# Designing a nanobody against a cupin domain-containing protein

The target is a cupin domain-containing protein from Paracoccaceae.

Target sequence: MDKPADAAPGASDPVTPGSGIVSRPAPERVVEGDPVFTTWEISEIPAATGFWSGTPGAHRMARDRRTWEQFLLLEGEIELTPEGGATVRHGAGAAVTIPAGFTGIWRTLSPVRKYDVTLAL

Starting nanobody, numbered sequentially along the chain: DVQLVESGGGLVQAGGSLRLSCAASGFDFGSSNMYWGRQAPGKGREWVSGIIVRYDSIAYASSVKGRFTISRDNAKNTLYLQMNNLKPEDTALYYCVKSLSDLGGNIWLNDDLAYWGQGTQVTVSS

In silico complex, binder last:
Amino acid sequence: MDKPADAAPGASDPVTPGSGIVSRPAPERVVEGDPVFTTWEISEIPAATGFWSGTPGAHRMARDRRTWEQFLLLEGEIELTPEGGATVRHGAGAAVTIPAGFTGIWRTLSPVRKYDVTLAL
Amino acid sequence: DVQLVESGGGLVQAGGSLRLSCAASGFDFGSSNMYWGRQAPGKGREWVSGIIVRYDSIAYASSVKGRFTISRDNAKNTLYLQMNNLKPEDTALYYCVKSLSDLGGNIWLNDDLAYWGQGTQVTVSS
Repeated sequence: MDKPADAAPGASDPVTPGSGIVSRPAPERVVEGDPVFTTWEISEIPAATGFWSGTPGAHRMARDRRTWEQFLLLEGEIELTPEGGATVRHGAGAAVTIPAGFTGIWRTLSPVRKYDVTLAL
Repeated sequence: DVQLVESGGGLVQAGGSLRLSCAASGFDFGSSNMYWGRQAPGKGREWVSGIIVRYDSIAYASSVKGRFTISRDNAKNTLYLQMNNLKPEDTALYYCVKSLSDLGGNIWLNDDLAYWGQGTQVTVSS
């Protein structure tokens, strides 16, 4: 029964320790399938950081005008379709910015995992 | 100032239902993570359900999944918790909770990182 180690600055890997928080898109935002999310929190203030995973499916995003996110896609493939814009596909290794106020559709094509940072602008 | 005012608690028999409401003001309601927490007599605070704006998602504690439904009405700045099939172990003071970050931080009921209402008592008789 050990406390989490007091690690030097370094990685947090949700594959090894503990279970994350499981969630789903609100029903009215589901576009396709039954996507299920899991979140592992690293920090909360001044910026929200952590790992996130998602199963295949699609949901509608509506980010607040001050909410900016950048993520590194660690596994899997997604498509992002801005409202009124063209679909862009991203795979593992991509660093992607979701600009503040973004609206559109997130589609998870295969099981994905990402590291993300969310800032208040 | 942030204000969170819960209502809808009361005494109900096991198997019954209640709907809690939280009237919110003083912040951008639709852009904030909102949670329900509870504290049973003699126990610590426990998260119950949350709307996680950052990931466009909803989460439930395993003890209430399938029985409780969280929702919000952004036009009325109101958070709801529909509680069905209530059990005596659901007896608790229920709190409406807003994360300190207005922008979708990963806040899991850390007292130092959240605003809490005064609570509404739910008592489930056997």

All structures and binding effects described here come from computation, and none has been measured.

## The CDR3 loop

What do G104->I and N106->Y do to the starting binder? G104 has no steady target contact, and N106 grazes the target's E41 and E44.

Prediction: The pair diminishes binding, so the start remains the working design. The variant has no reliable pose; two bulkier side chains may crowd the loop.

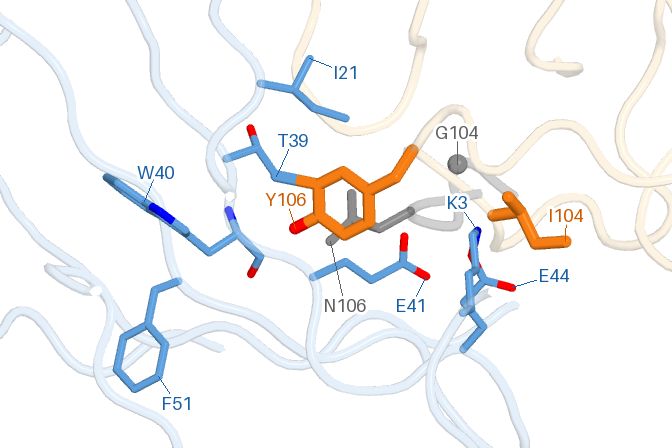
G104->I and N106->Y near the target's E41, E44 and F51, with old side chains gray, new ones orange and target residues blue. The close-ups each come from a single predicted structure, whose polar contacts are dashed; some don't hold up in repeat predictions, and the text doesn't count them.

The binder's W108 rests against the target's I21. How does W108->E fare?

Prediction: It scores about level with the working design and is not kept. Glutamate makes no steady contact, suggesting that this hydrophobic contact contributes little.

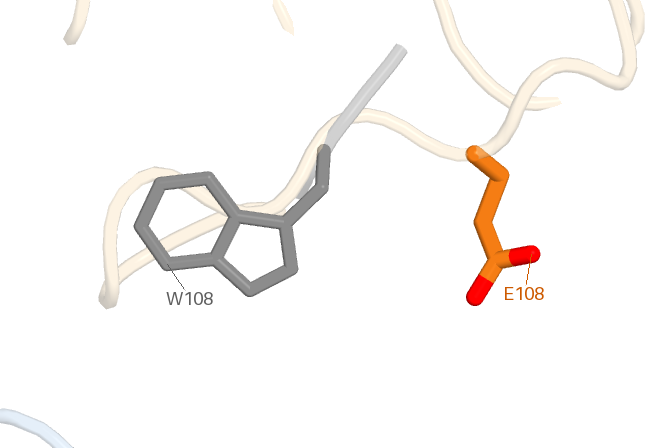
W108->E, with the old binder laid onto the new pose and no target residue close enough to draw.

## CDR2 and the target's strands

The binder's I52 brushes the target's S23, while D56 forms salt bridges with the target's R29 and R63 and lies against H59 and M61. What follows from I52->L with D56->E?

Prediction: The variant scores above the start and becomes the working design. L52 only skims the target's I21 and S23. E56 keeps the salt bridges, packs against M61, A62 and R63, and hydrogen-bonds to the backbone of A62 and R63. Its longer reach may help, though neither change is tested alone. Elsewhere, the binder's D28 escapes the like charge of the target's D64, while binder residues S31 and R54 lose some contact.

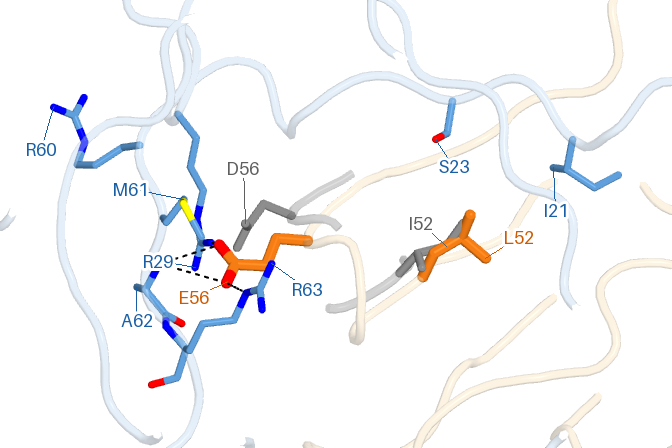
I52->L and D56->E beside the target's S23, R29, M61, A62 and R63.

With L52 at the margin and E56 paired with the target's arginines, what about L52->Y and E56->Y?

Prediction: This variant scores far below the working design and is dropped. No dependable pose emerges. Tyrosine cannot supply the negative charge those arginines probably favor, and either ring might be too large.

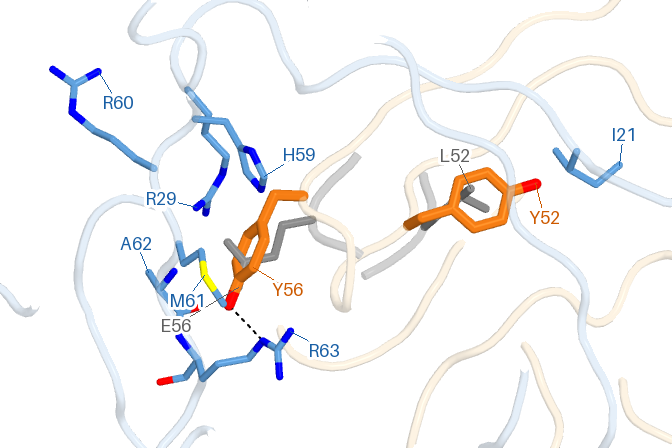
L52->Y and E56->Y near the target's I21, R29, M61 and R63.

The binder's R54 forms a salt bridge with the target's D116, hydrogen-bonds to the A48 backbone and packs against A48, T49 and T118. In CDR3, G105 grazes the target's E41 and E44. How do R54->K and G105->N compare?

Prediction: Together they sharply diminish binding and are discarded. The pose becomes uncertain. Lysine keeps the charge but lacks arginine's flat, hydrogen-bonding head, which may matter here; replacing the glycine could also be responsible.

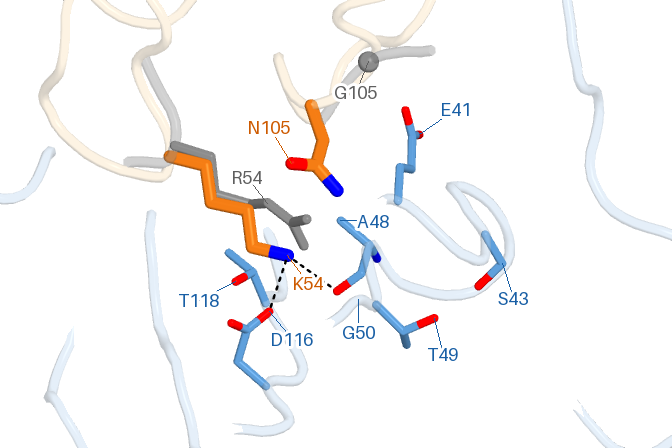
R54->K and G105->N with the target's E41, A48, D116 and T118.

The binder's S57 hydrogen-bonds to the target's S23 and sits against R24 and F37. What is the effect of S57->N?

Prediction: It scores far below the working design, which stays. There is no convincing pose. Asparagine can also hydrogen-bond, so its extra size may be the obstacle.

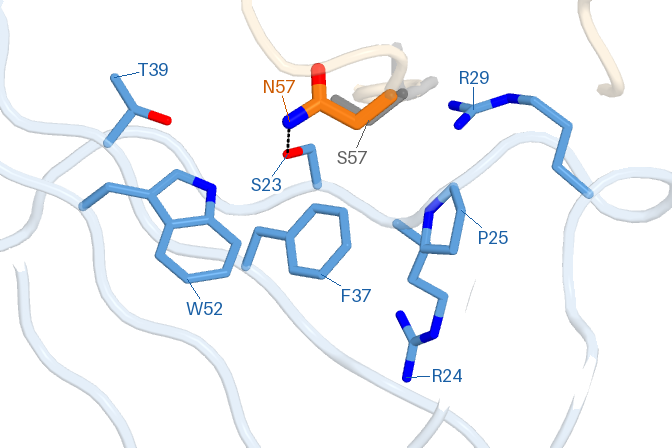
S57->N among the target's S23, R24, F37 and W52.

And S57->V, at the same serine beside the target's S23, R24 and F37?

Prediction: This change also greatly diminishes binding and is set aside. Again the binder cannot be placed reliably. Valine is branched and has no hydroxyl, so it probably sacrifices both fit and the hydrogen bond.

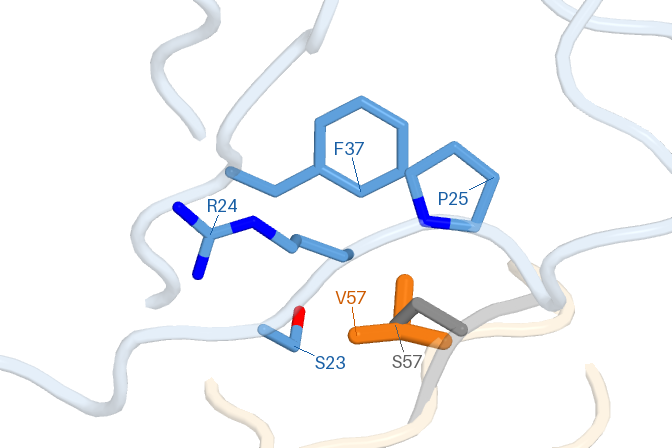
S57->V near the target's S23, R24 and F37, with the variant laid onto the earlier design's pose.

The binder's R54 pairs with the target's D116, whereas L100 in CDR3 has no lasting contact. What happens with R54->G and L100->F?

Prediction: The variant falls far below the working design and is rejected. Its pose is unresolved. Glycine removes the salt bridge and side-chain packing, a plausible cause, although F100 may contribute.

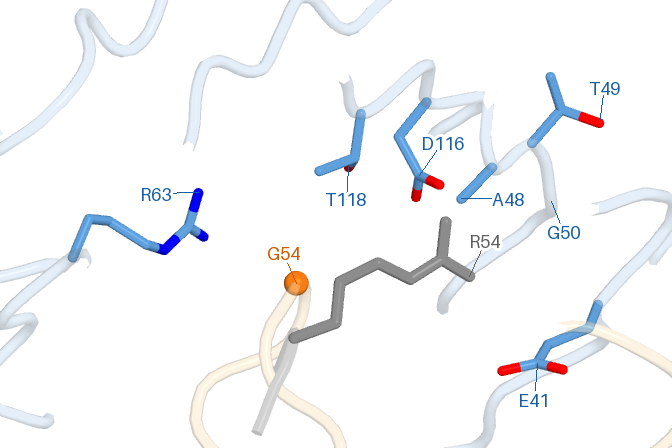
R54->G near the target's A48, T49, D116 and T118.

The binder's I58 makes a backbone-to-backbone hydrogen bond with the target's R24 and leans on A26. Where does I58->L land?

Prediction: Leucine boosts binding and enters the working design. It keeps the same contacts, so these do not explain the gain. The binder's N106 adds a backbone hydrogen bond to the target's E41, possibly through a small adjustment of the fit.

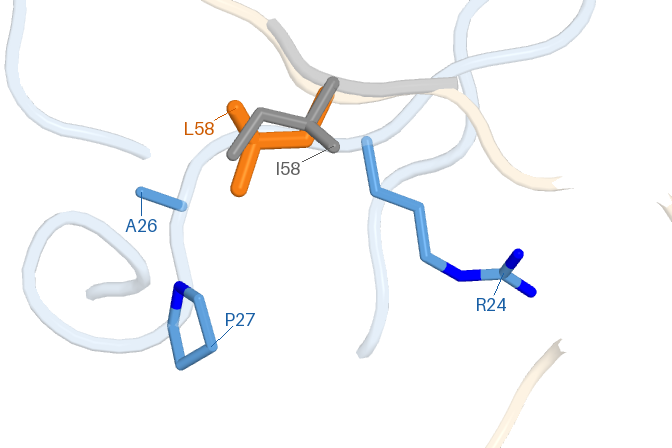
I58->L beside the target's R24, A26 and P27.

## CDR2 and CDR3

The binder's L58 now meets the target's R24 and A26, and the G105 backbone hydrogen-bonds to the target's E44. What comes of L58->Q with G105->D?

Prediction: The pair scores far below the working design and is not carried forward. Q58 preserves leucine's contacts, but D105 merely brushes the target's I21 and E41, and the binder's N106 loses its bond to E41. Aspartate may be repelled by the nearby glutamates, though a cost from glutamine remains possible.

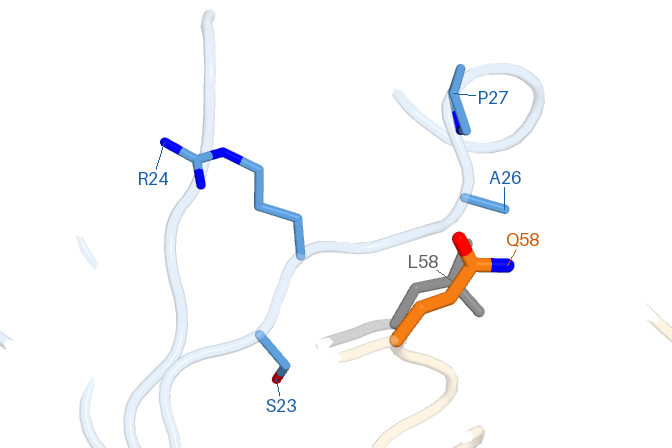
L58->Q beside the target's S23, R24 and A26.

The binder's S101 touches the target's E44, while I107 has no steady partner. How do S101->Y and I107->F fare?

Prediction: They boost binding, and both join the working design. Y101 packs against the target's E44 and I45, whereas F107 still lacks a steady contact. The backbone hydrogen bond to the target's E41 passes from the binder's N106 to G105. The ring's broader packing is a likely, but not isolated, source of the gain.

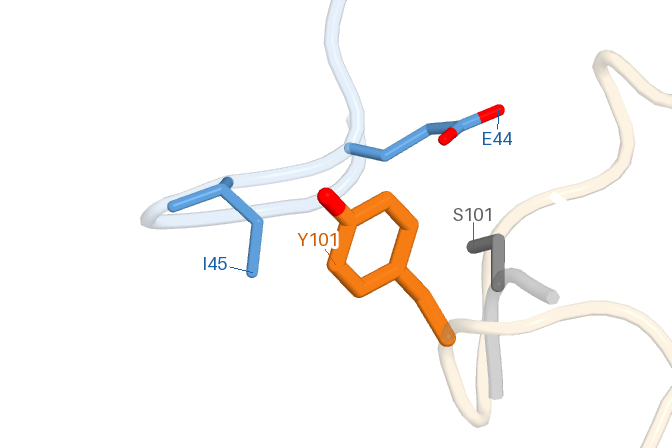
S101->Y against the target's E44 and I45.

Back at the binder's S57, bonded to the target's S23 and next to F37, what does S57->Y do?

Prediction: It diminishes binding severely, leaving the working design as it is. No trustworthy pose is found. Asparagine, valine and tyrosine are all larger than serine, so their shared result points to a tight space.

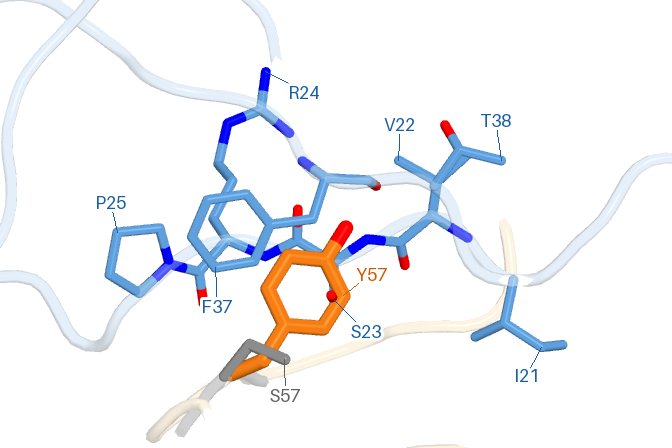
S57->Y near the target's S23, R24 and F37, with the variant laid onto the earlier design's pose.

## CDR1 and CDR3

The binder's S31 just reaches the target's D64, and the N106 backbone now hydrogen-bonds to the target's E44. What about S31->L with N106->S?

Prediction: This variant scores above the working design and replaces it. L31 packs against the target's D64 and R66, and the S106 backbone bonds to E41. Leucine may cover the carbon-rich parts of those charged side chains, but either change could account for the improvement.

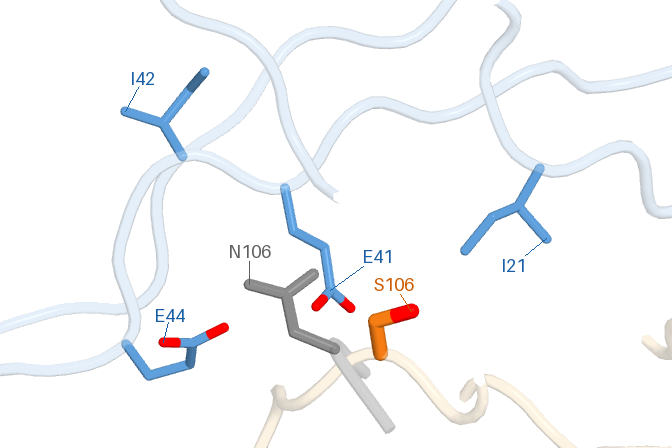
N106->S near the target's I21, E41 and E44.

The binder's Y101 lies on the target's E44 and I45, and N110 grazes the target's K3. What follows from Y101->S and N110->D?

Prediction: Binding is diminished, so neither is kept. Neither new residue holds a steady contact. The binder's S106 loses its bond to the target's E41, although R54 gains one to the target's T118. This fits a useful role for the tyrosine, with D110's share unknown.

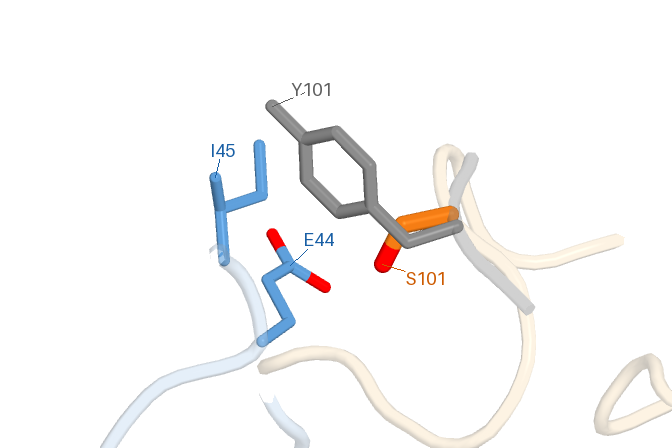
Y101->S beside the target's E44 and I45.

The binder's L103 nestles against the target's T67, T118, L119 and A120, while the G105 backbone bonds to E41. How do L103->Y and G105->T compare?

Prediction: They score below the working design and are dropped. The pose shifts: Y103 packs against the target's A48 and A120, T105 only skims I21, E41 and E44, and the binder's W108 leaves I21. The ring may fit poorly, or the loop may need glycine's flexibility.

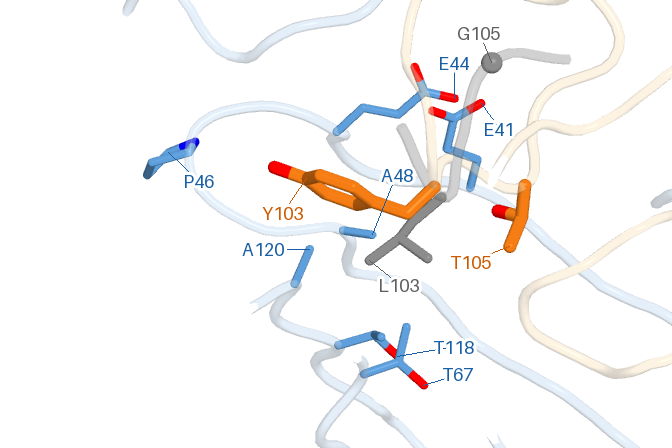
L103->Y and G105->T near the target's E41, A48, T67, T118 and A120.

The binder's G30 lightly touches the target's D64 and R66. What is the effect of G30->S?

Prediction: Binding is essentially unchanged, and glycine stays. S30 hydrogen-bonds to the target's R66, and the binder's R54 gains a bond to the target's A48 backbone. Such bonds may do little more than replace those made with water.

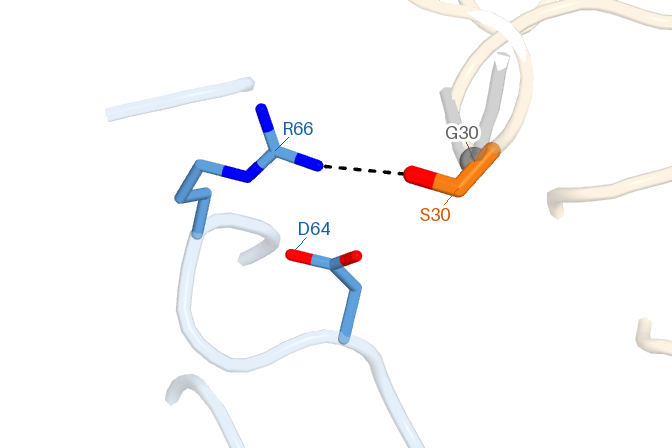
G30->S beside the target's D64 and R66.

The binder's D28 forms a salt bridge with the target's R66, and G104 grazes E41 and E44. What do D28->T and G104->S do?

Prediction: The variant scores about the same and is not adopted. T28 only brushes the target's R66, while S104 packs against and hydrogen-bonds to E44. The binder's W47 also meets the target's K3 and P4, and W108 meets K3. These gains may offset the lost salt bridge.

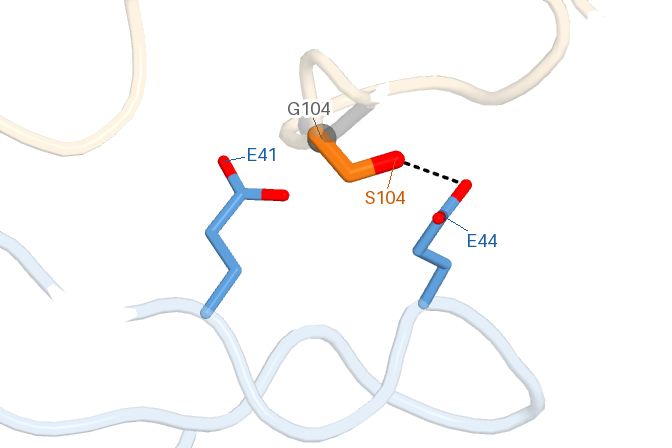
G104->S beside the target's E41 and E44.

## The whole interface

The best design carries S31->L, I52->L, D56->E, I58->L, S101->Y, N106->S and I107->F. It has a confidently modelled interface and scores far above the start.

Final sequence: DVQLVESGGGLVQAGGSLRLSCAASGFDFGLSNMYWGRQAPGKGREWVSGILVRYESLAYASSVKGRFTISRDNAKNTLYLQMNNLKPEDTALYYCVKSLYDLGGSFWLNDDLAYWGQGTQVTVSS

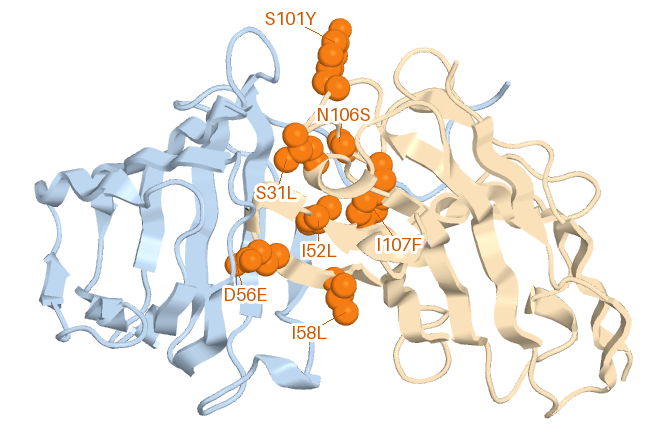
The final complex, with the target pale blue, the binder pale orange and side chains that differ from the start as orange spheres.

The predictions favor an interface centered on the binder's CDR2: arginine at 54 facing the target's D116, glutamate at 56 between R29 and R63, and a small serine at 57 beside S23. Leucine is preferred to isoleucine at 58, where the backbone pairs with the target's R24. The binder's Y55 contacts the target's T39, W52 and D116, but is never varied.

Around this core, the favored design packs leucine at 31 against the target's D64 and R66, tyrosine at 101 against E44 and I45, and leucine at 103 against L119 and A120. Glycine at 105 and serine at 106 offer their backbones to the target's E41. Evidence for these positions comes from paired changes and is less certain.

The predictions argue most clearly against enlarging the binder's S57. They also discourage replacing R54 or G105, or putting tyrosine at 56, although each of those changes is tested only alongside another.